Mutating an antibody Fv against a Caulobacter BrnT family toxin

The target is a BrnT family toxin from Caulobacter: MQFDVQFDPAKNQANIAKHGVSLERAPEMDIRAVLVDERHDYGEVRYRALGFIDGVAHCLVFTDRQGELRAISLRRAHQKEMKRYVSQANG

The starting antibody Fv, with its heavy and light chains each numbered sequentially: VH: DVQLVESGGGLVQPGGSRKLSCAASGFTFSLSNMHWVRQAPEMGLEWVAYIGAFGVLTYYGDTVKGRFTISRDNPKNTLFLQMTSLRSEDTAMYYCARESLIPGVYLPYMAYWGQGTSVTVSS VL: NIMLTQSPSSLAVSAGERVTMSCKSTQSLYDDDFDVVWLAWYQQKPGQSPKLLIYWAKYRHSGVPDRFTGSGSGTDFTLTINSVQPEDLAVYYCHQSRSGYTFGGGTKLEIK

Backbone model:
């Protein structure tokens, strides 16, 4: 079985409505940066990935549930977000 | 400890096929972009193929495009290279390599390499 | 189709000398979205797998001695070894990941 990133269909519909991007596109992402998302205590580890889909900067939030990767949100990213990652990685 | 162990090499006739494997341990394989890189005897490094962490995005070097297929099995922590239509110039040591994609520090560079598996294409 | 040209193809120096080697790309390796240069340097000692030395053109990977220095921007890059040691005998490769993935042809460093 080839593994796609898992997601909740209801959350995908919400993501499309809010961001205009389907979570189905998460596996297409050329990931160039990953951060642990510590903005809140989610009760699980969340990751924020920055990279490109079709050359357009995107931000993917996902979680790893015992080896099962689940997409939480996917949206276009600002240039500020991309540059901020490099500052944090070096800082 | 990060470990990458290649296998499946050996002697193959021109026009033949062979599937290489790379067993990964000591890191979260499903978060890592992976590469195959080869080195012909007495030659430099040649990048062969890339596969994204989620198994969908792939890129190939011009010399292997159309003949080689990179794939991965994330539950089994295994990377593959299916080689077909092999030629003598495909003779090389084949390395798998992991990008440094760990939380807190992301380096899209091949920070970890296996020791390689040798493929010889000879009549 | 970004190509990398390394020079010289080989050189020999005595231990303690300063060594500089060049890598030139056919296109800029600068990424405006991340504000980084997607160039790396790898070291391959005889009989061993390659080892990452330098990333983002100028940053040393963990465990790399501070005698190794990367510099340059855009299309012109340099690896400098400030006081060469006998264990630095290797071939050095530059590598770009801005668009596709490409190694340079390598610079072989020998110690007299």
């Amino acid at each position: 079985m080839q593994f796609d990133v898992q997601f909740d269909p209801a959350k995908n519909q919400a993501n499309i409505a809010k961001h205009g991007v389907s979570l189905e596109r998460a596996p297409e992402m050329d990931i160039r940066a990953v951060l642990v998302d510590e903005r809140h205590d989610y009760g699980e580890v969340r990751y924020r990935a920055l990279g490109f889909i079709d050359g357009v900067a995107h931000c993917l939030v996902f979680t790893d549930r015992q080896g099962e990767l689940r997409a939480i949100s996917l949206r276009r990213a600002h240039q500020k977000e991309m540059k901020r990652y490099v500052s944090q990685a070096n800082g | 400890d990060v470990q990458l162990v290649e296998s499946g090499g050996g002697l193959v006739q021109p026009g033949g096929s062979r599937k290489l494997s790379c067993a990964a341990s000591g890191f979260t394989f499903s978060l890592s972009n992976m590469h195959w890189v080869r080195q012909a005897p007495e030659m430099g490094l040649e990048w062969v193929a890339y596969i994204g962490a989620f198994g969908v995005l792939t890129y190939y070097g011009d010399t292997v495009k159309g003949r080689f297929t990179i794939s991965r099995d994330n539950p089994k922590n295994t990377l593959f290279l299916q080689m077909t239509s092999l030629r003598s110039e495909d003779t090389a040591m084949y390395y798998c390599a992991r990008e440094s994609l760990i939380p807190g520090v992301y380096l899209p560079y091949m920070a970890y390499w296996g020791q390689g598996t040798s493929v010889t294409v000879s009549s | 189709n970004i190509m990398l040209t390394q020079s010289p193809s080989s050189l020999a120096v005595s231990a303690g000398e300063r060594v500089t080697m060049s890598c030139k790309s056919t296109q800029s390796l600068y990424d405006d979205d991340f504000d980084v240069v997607w160039l790396a340097w790898y070291q391959q000692k005889p009989g061993q797998s390659p080892k990452l030395l330098i990333y983002w053109a100028k940053y040393r990977h963990s465990g790399v001695p501070d005698r190794f220095t990367g510099s340059g921007s855009g299309t012109d890059f340099t690896l400098t070894i400030n006081s060469v040691q006998p264990e630095d005998l290797a071939v050095y490769y530059c590598h770009q990941s801005r668009s596709g993935y490409t190694f340079g042809g390598g610079t072989k460093l020998e110690i007299k």

Every structure and binding effect described here is predicted by computation, not measured.

The first round makes the heavy-chain mutation Leu101Ile in CDR-H3, which is expected to leave binding about the same. Neither side chain keeps a steady contact with the target, so moving the branch point has little to act on. Elsewhere, light Phe34 loses touch with target Leu50 and light Trp38 with target Arg32, at no evident cost. The starting design stays.

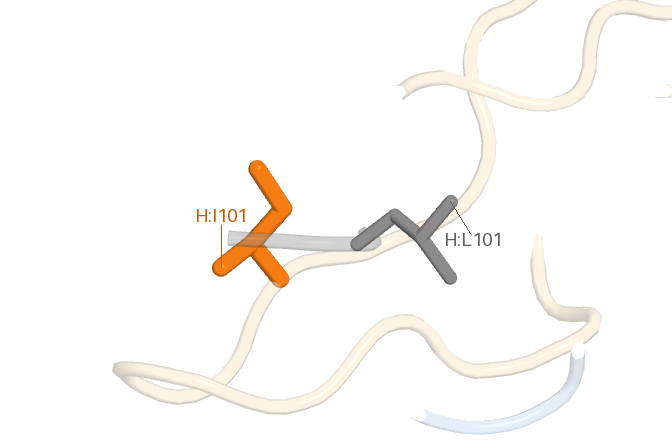
Heavy Leu101Ile, with the old side chain in gray and the new in orange; target residues, blue in the close-ups, are too distant to be drawn here. The close-ups each come from a single predicted structure, whose polar contacts are dashed; the text follows the consensus of the predictions, so the two can differ.

In CDR-L1, light Asp33Leu is expected to make little difference. The aspartate lies against target Phe52 and Met82, while the leucine keeps Phe52 and exchanges Met82 for Gln79. A hydrophobic residue might seem the better neighbor for a phenylalanine, but it appears only to trade contacts, and light Phe34 slips off target Leu50. Aspartate is retained.

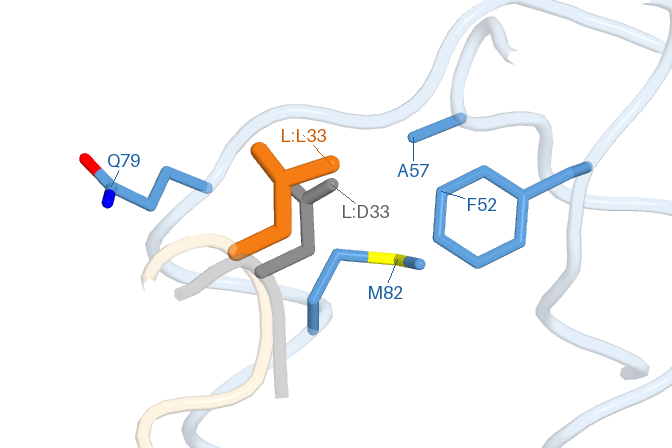
Light Asp33Leu with target Phe52, Ala57, Gln79 and Met82.

Heavy Gly104Ile, in CDR-H3, is also expected to be neutral. The glycine only grazes target Val34, whereas isoleucine packs against the next residue of that strand, Leu35. Light Trp38 meanwhile loses target Arg32. There is apparently room for a side chain here, but filling it brings no net gain, and the glycine stays.

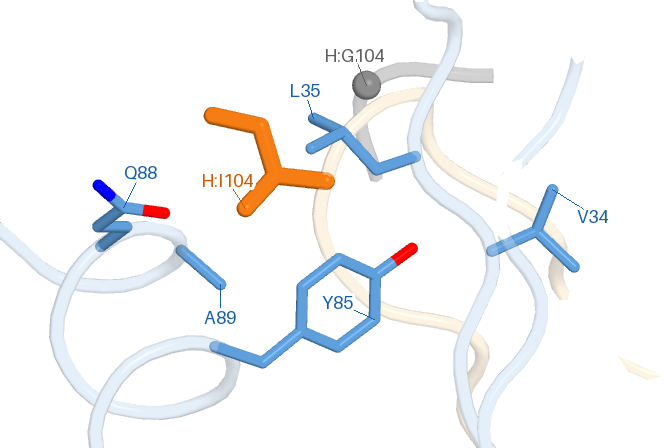
Heavy Gly104Ile with target Val34, Leu35, Tyr85, Gln88 and Ala89.

Heavy Asn33Gln, in CDR-H1, is expected to help. The asparagine hydrogen-bonds to the backbone of target Ile31. Glutamine, the same amide on a longer arm, keeps that bond and also packs against the isoleucine. Heavy Ser30 gains contact with target Gly67, while heavy Phe54 gives up its contact with target Ile31. The extra methylene plausibly lets one residue serve both the polar backbone and the nonpolar surface beside it. This becomes the best design so far.

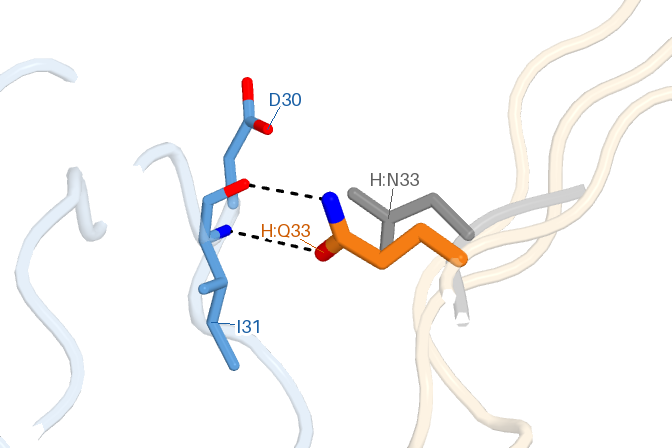
Heavy Asn33Gln with target Asp30 and Ile31.

On that background, heavy Val105Ile in CDR-H3 is expected to neither help nor hurt. Valine rests on target Leu35. Isoleucine keeps this contact, reaches Gln88 and Ala89 in a target helix, and forms a backbone-to-backbone hydrogen bond with target Val34. The richer contacts do not explain the unchanged outcome, and the mutation is set aside.

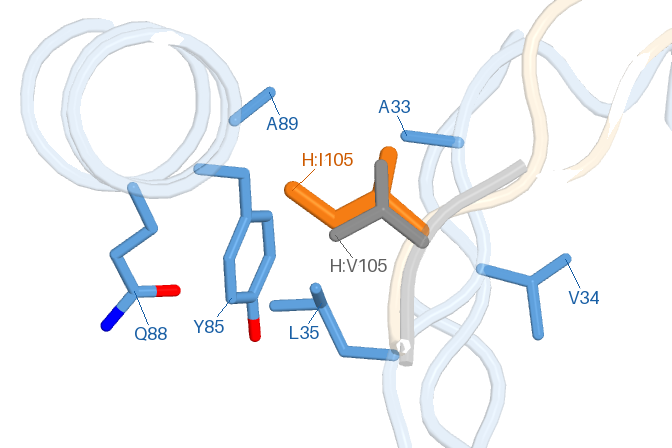
Heavy Val105Ile with target Val34, Leu35, Gln88 and Ala89.

The next round tries light Phe34Trp, which is expected to hurt. This CDR-L1 phenylalanine sits between target strands and a helix, touching Arg32, Leu50, Phe52, Met82 and Val86. Tryptophan retains them all and adds target Ala33 and Tyr85, and heavy Tyr50 gains a hydrogen bond to target Asp30. These gains cannot account for a setback. The larger ring may be awkward to accommodate with the surrounding loops as they stand, and phenylalanine is kept.

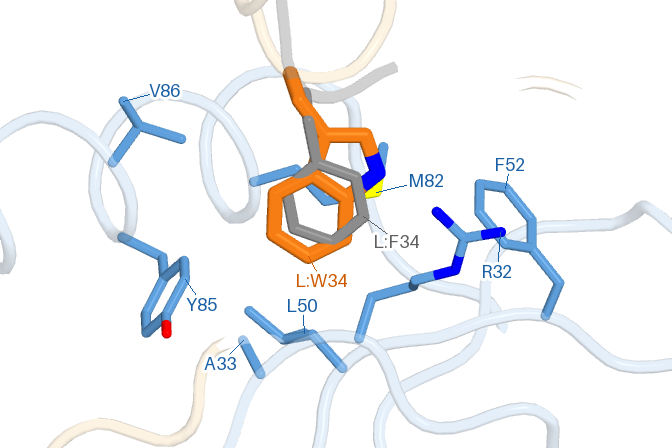
Light Phe34Trp with target Arg32, Ala33, Leu50, Phe52, Met82, Tyr85 and Val86.

No appreciable change is expected from heavy Ile102Phe. This CDR-H3 position brushes target Ala89 as isoleucine and target Val34 as phenylalanine, so the ring finds no real surface to cover. Nearby, heavy Tyr106 picks up target Arg32 and Ala33 as heavy Pro108 lets go of Arg32. The mutation is dropped.

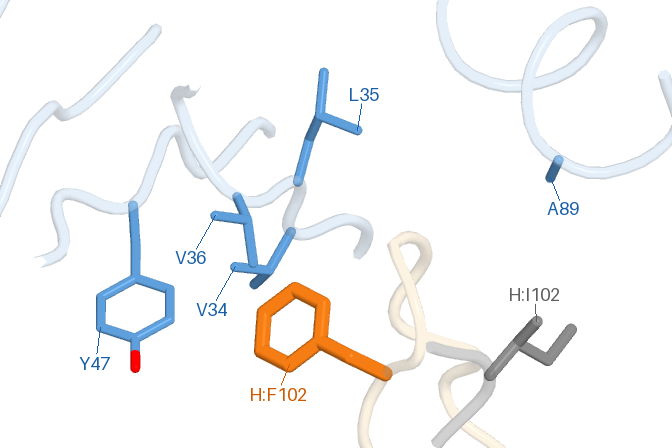
Heavy Ile102Phe with target Val34, Leu35, Val36, Tyr47 and Ala89.

Heavy Leu107Phe, farther along the same loop, is likewise expected to have little effect. Leucine scarcely reaches target Arg32, and phenylalanine settles against target Ala89. An alanine offers a ring only a small surface, which may be why the contact adds so little. Leucine remains.

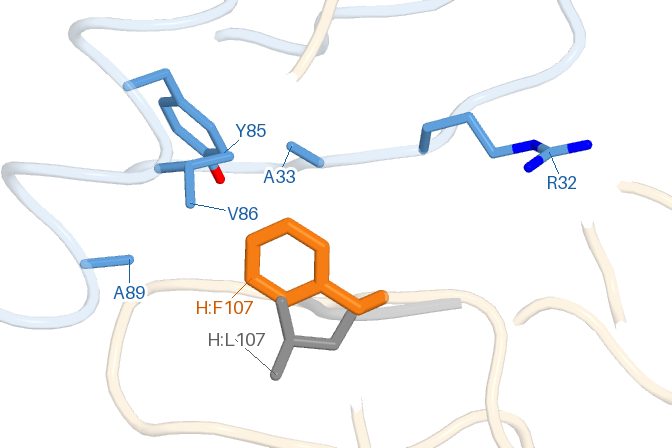
Heavy Leu107Phe with target Arg32, Ala33, Tyr85, Val86 and Ala89.

Back in CDR-H1, heavy Leu31Ile is expected to help. Both isomers pack against target Tyr47 and Phe62, and heavy Gln33 even loses its hydrogen bond to the backbone of target Ile31, so the contacts do not reveal the source of the gain. Isoleucine branches closer to the backbone and may simply fit these aromatic rings better. It joins heavy Gln33 in the best design so far.

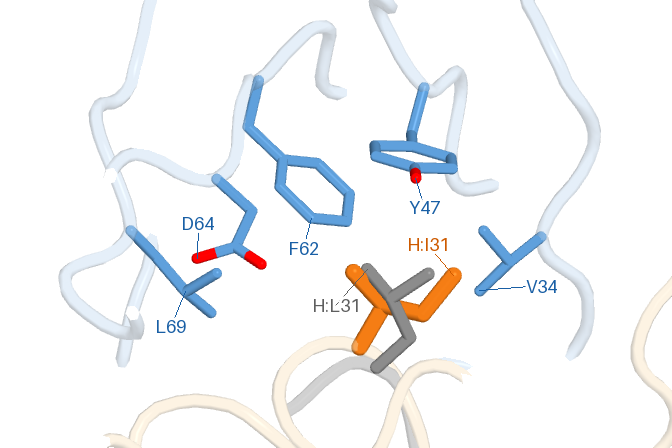
Heavy Leu31Ile with target Val34, Tyr47, Phe62, Asp64 and Leu69.

The following round combines heavy Val105Ile and Tyr106Leu with light Phe34Trp and Ser97Val, and the set is expected to help. Heavy Ile105 touches target Ala89, as the valine does in this background. Heavy Leu106 preserves the tyrosine's packing and backbone pairing with target Val34 but loses a backbone hydrogen bond to target Tyr85. Light Trp34 keeps target Arg32, Leu50, Met82 and Val86, gaining Ala33 and giving up Phe52. In CDR-L3, light Val97 hydrogen-bonds to target Arg32 through its backbone, just as the serine does.

Other contacts shift too. Heavy Gly104 now pairs its backbone with that of target Val36, extending the association of CDR-H3 with that strand. Heavy Tyr59 meets target Asp30 and heavy Asn74 meets target Phe3, while light Trp38 leaves target Arg32. No single mutation can take the credit. On their own in an earlier background, Val105Ile is predicted to be neutral and Phe34Trp harmful, so context seems to matter. Perhaps shrinking heavy residue 106 makes room for the tryptophan, but no variant isolates that pairing. All four mutations are carried forward.

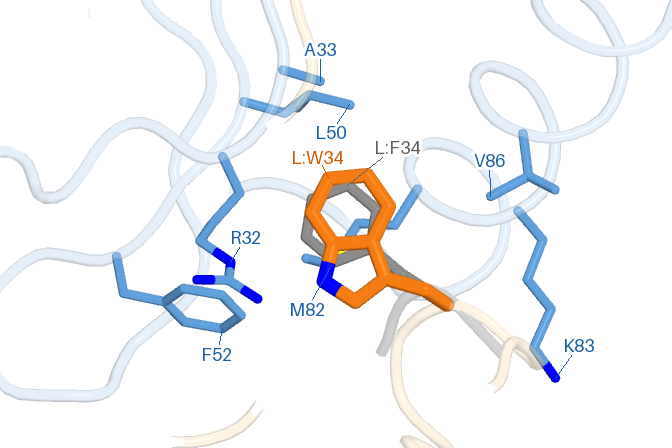
Light Phe34Trp, one of the mutations in this round, with target Arg32, Ala33, Leu50, Phe52, Met82, Lys83 and Val86.

Heavy Ser30Phe, in CDR-H1, is expected to hurt. The serine hydrogen-bonds to target Asp64 and nestles against Gly67 in the adjoining loop. Phenylalanine loses both interactions and lies instead across target Tyr47, Phe62, Thr63 and Asp64. Around target Asp30, heavy Gln33 and Tyr50 gain hydrogen bonds while heavy Tyr59 loses one, and Gln33 regains the backbone of target Ile31. Heavy Phe54, however, comes away from target Val5 and Ala26. The bulky ring seems to disturb the fit well beyond its own site, and serine is kept.

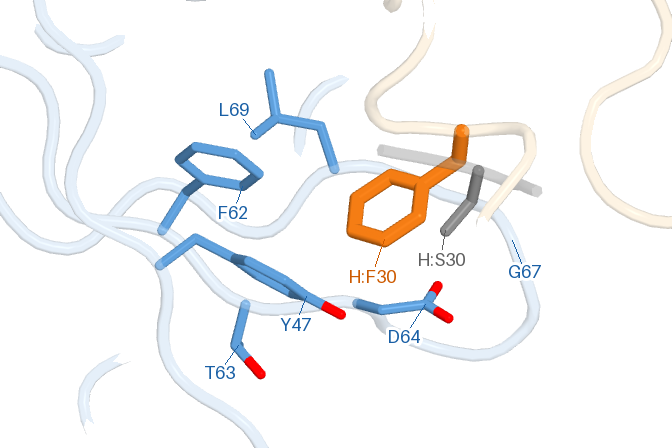
Heavy Ser30Phe with target Tyr47, Phe62, Thr63, Asp64 and Gly67.

At the same position, heavy Ser30Asn is also expected to hurt. Asparagine preserves the hydrogen bond to target Asp64 and packs against that residue, but it loses Gly67, and heavy Asn74 parts from target Phe3. Hydrogen bonding alone is therefore not enough. Both replacements are larger than serine and both forfeit Gly67, suggesting that a small residue is needed for a close approach to this loop. Serine stays.

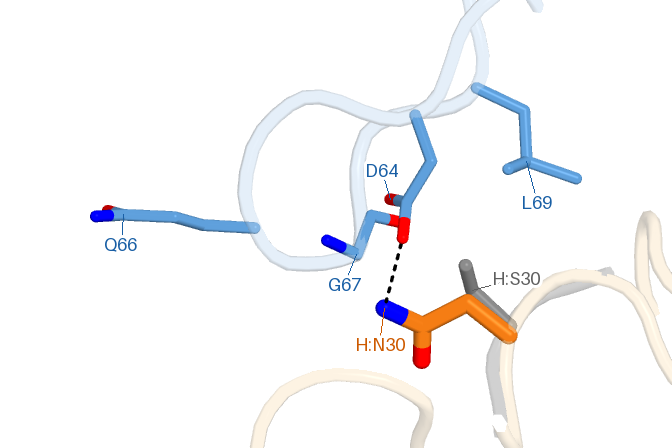
Heavy Ser30Asn with target Asp64, Gln66, Gly67 and Leu69.

With heavy Thr28Arg, also in CDR-H1, binding is expected to hold steady. Threonine makes only glancing contact with target Tyr47 and Asp64, whereas arginine packs on Tyr47 and hydrogen-bonds to it. The cost of ordering a long side chain and stripping water from it may cancel the gain. The mutation is not adopted.

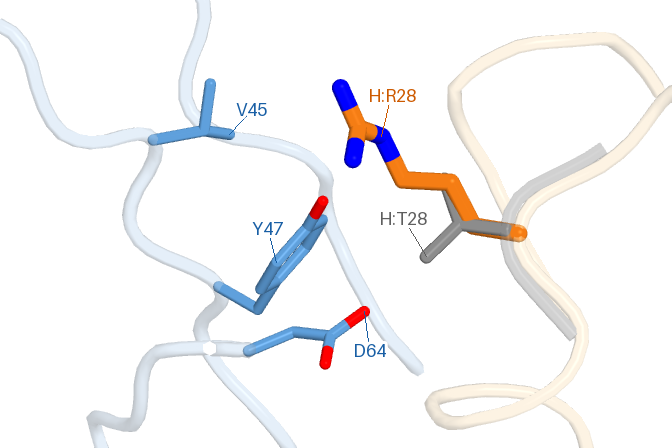
Heavy Thr28Arg with target Val45, Tyr47 and Asp64.

In CDR-H2, heavy Leu57Lys is expected to leave binding much as it is. Leucine lies against target Asp30, and lysine shifts to target Glu28. A positive charge looks suited to these acidic neighbors, but the model shows packing without a salt bridge. Heavy Phe54 gains target Ile31, heavy Ile105 gains target Leu35, and heavy Asn74 loses target Phe3. Leucine is retained.

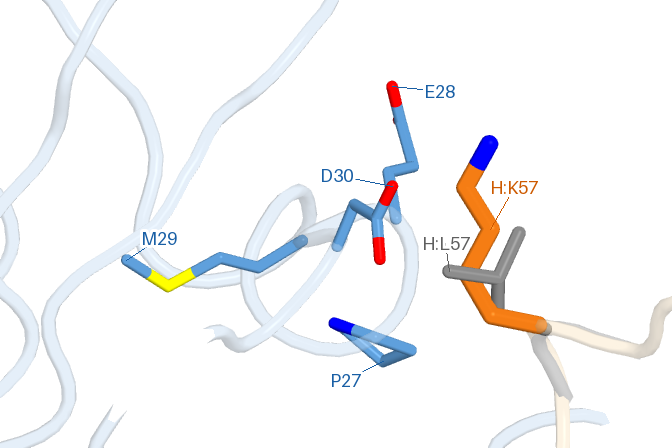
Heavy Leu57Lys with target Pro27, Glu28, Met29 and Asp30.

Light Tyr59Ser, in CDR-L2, is expected to have no clear effect. The tyrosine rests on target Asn90, near the end of the target chain, and serine hardly reaches it. Heavy Asn74 again loses target Phe3. Both contacts appear to contribute little, but the mutation offers no advantage and the tyrosine stays.

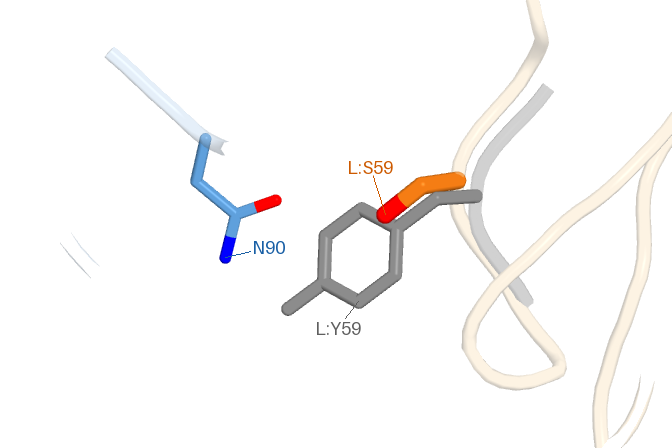
Light Tyr59Ser with target Asn90.

Heavy Leu106Ile, in CDR-H3, is expected to be neutral. Both residues pack against target Val34 and pair with its backbone, an interaction that needs no particular side chain. Light Trp38 recovers target Arg32, while heavy Asn74 loses target Phe3. The site seems to accept either isomer, and leucine is kept.

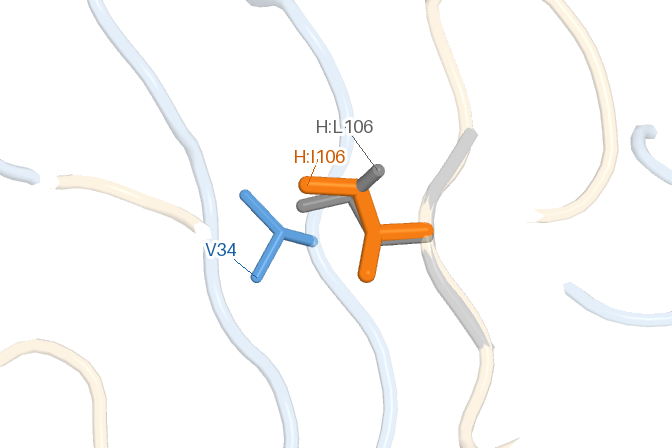
Heavy Leu106Ile with target Val34.

The best design overall carries heavy Leu31Ile, Asn33Gln, Val105Ile and Tyr106Leu with light Phe34Trp and Ser97Val. It is predicted to be far better than the start, with a confidently modelled interface.

Its sequence is: VH: DVQLVESGGGLVQPGGSRKLSCAASGFTFSISQMHWVRQAPEMGLEWVAYIGAFGVLTYYGDTVKGRFTISRDNPKNTLFLQMTSLRSEDTAMYYCARESLIPGILLPYMAYWGQGTSVTVSS VL: NIMLTQSPSSLAVSAGERVTMSCKSTQSLYDDDWDVVWLAWYQQKPGQSPKLLIYWAKYRHSGVPDRFTGSGSGTDFTLTINSVQPEDLAVYYCHQVRSGYTFGGGTKLEIK

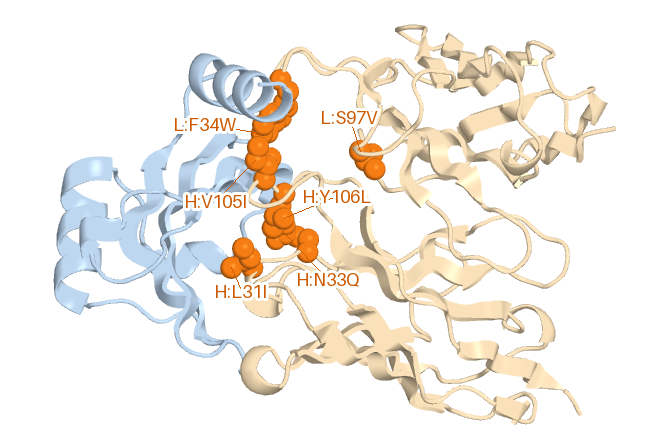
The final complex, with the target in pale blue, the binder in pale orange and the side chains that differ from the start as orange spheres.

The predictions favor a binder that follows the target strand from Asp30 to Val36 and covers the nonpolar patches around it. Heavy Gly104 and Leu106 pair their backbones with target Val36 and Val34, and the backbone of light Val97 bonds to target Arg32. In CDR-H1, the favored residues are a small serine at heavy 30 beside target Asp64 and Gly67, isoleucine at heavy 31 against target Tyr47 and Phe62, and glutamine at heavy 33 against target Ile31.

Aromatic residues cover the broader patches. Heavy Phe54 lies on target Val5, Ala26, Pro27, Leu60 and Leu69, and light Trp56 on target Val86, Ala89 and Asn90, although neither is tested by mutation. Light 34 bridges target Arg32, Leu50, Met82 and Val86, with tryptophan favored only in the design that also has heavy Ile105, heavy Leu106 and light Val97.

The predictions argue against enlarging heavy Ser30 or introducing light Trp34 alone. They offer no reward for extra bulk at heavy 102, 104 or 107, or for positive charge at heavy 28 or 57. On this target they favor modest adjustments of shape at sites already in contact, judged together with their neighbors, over simply adding contacts.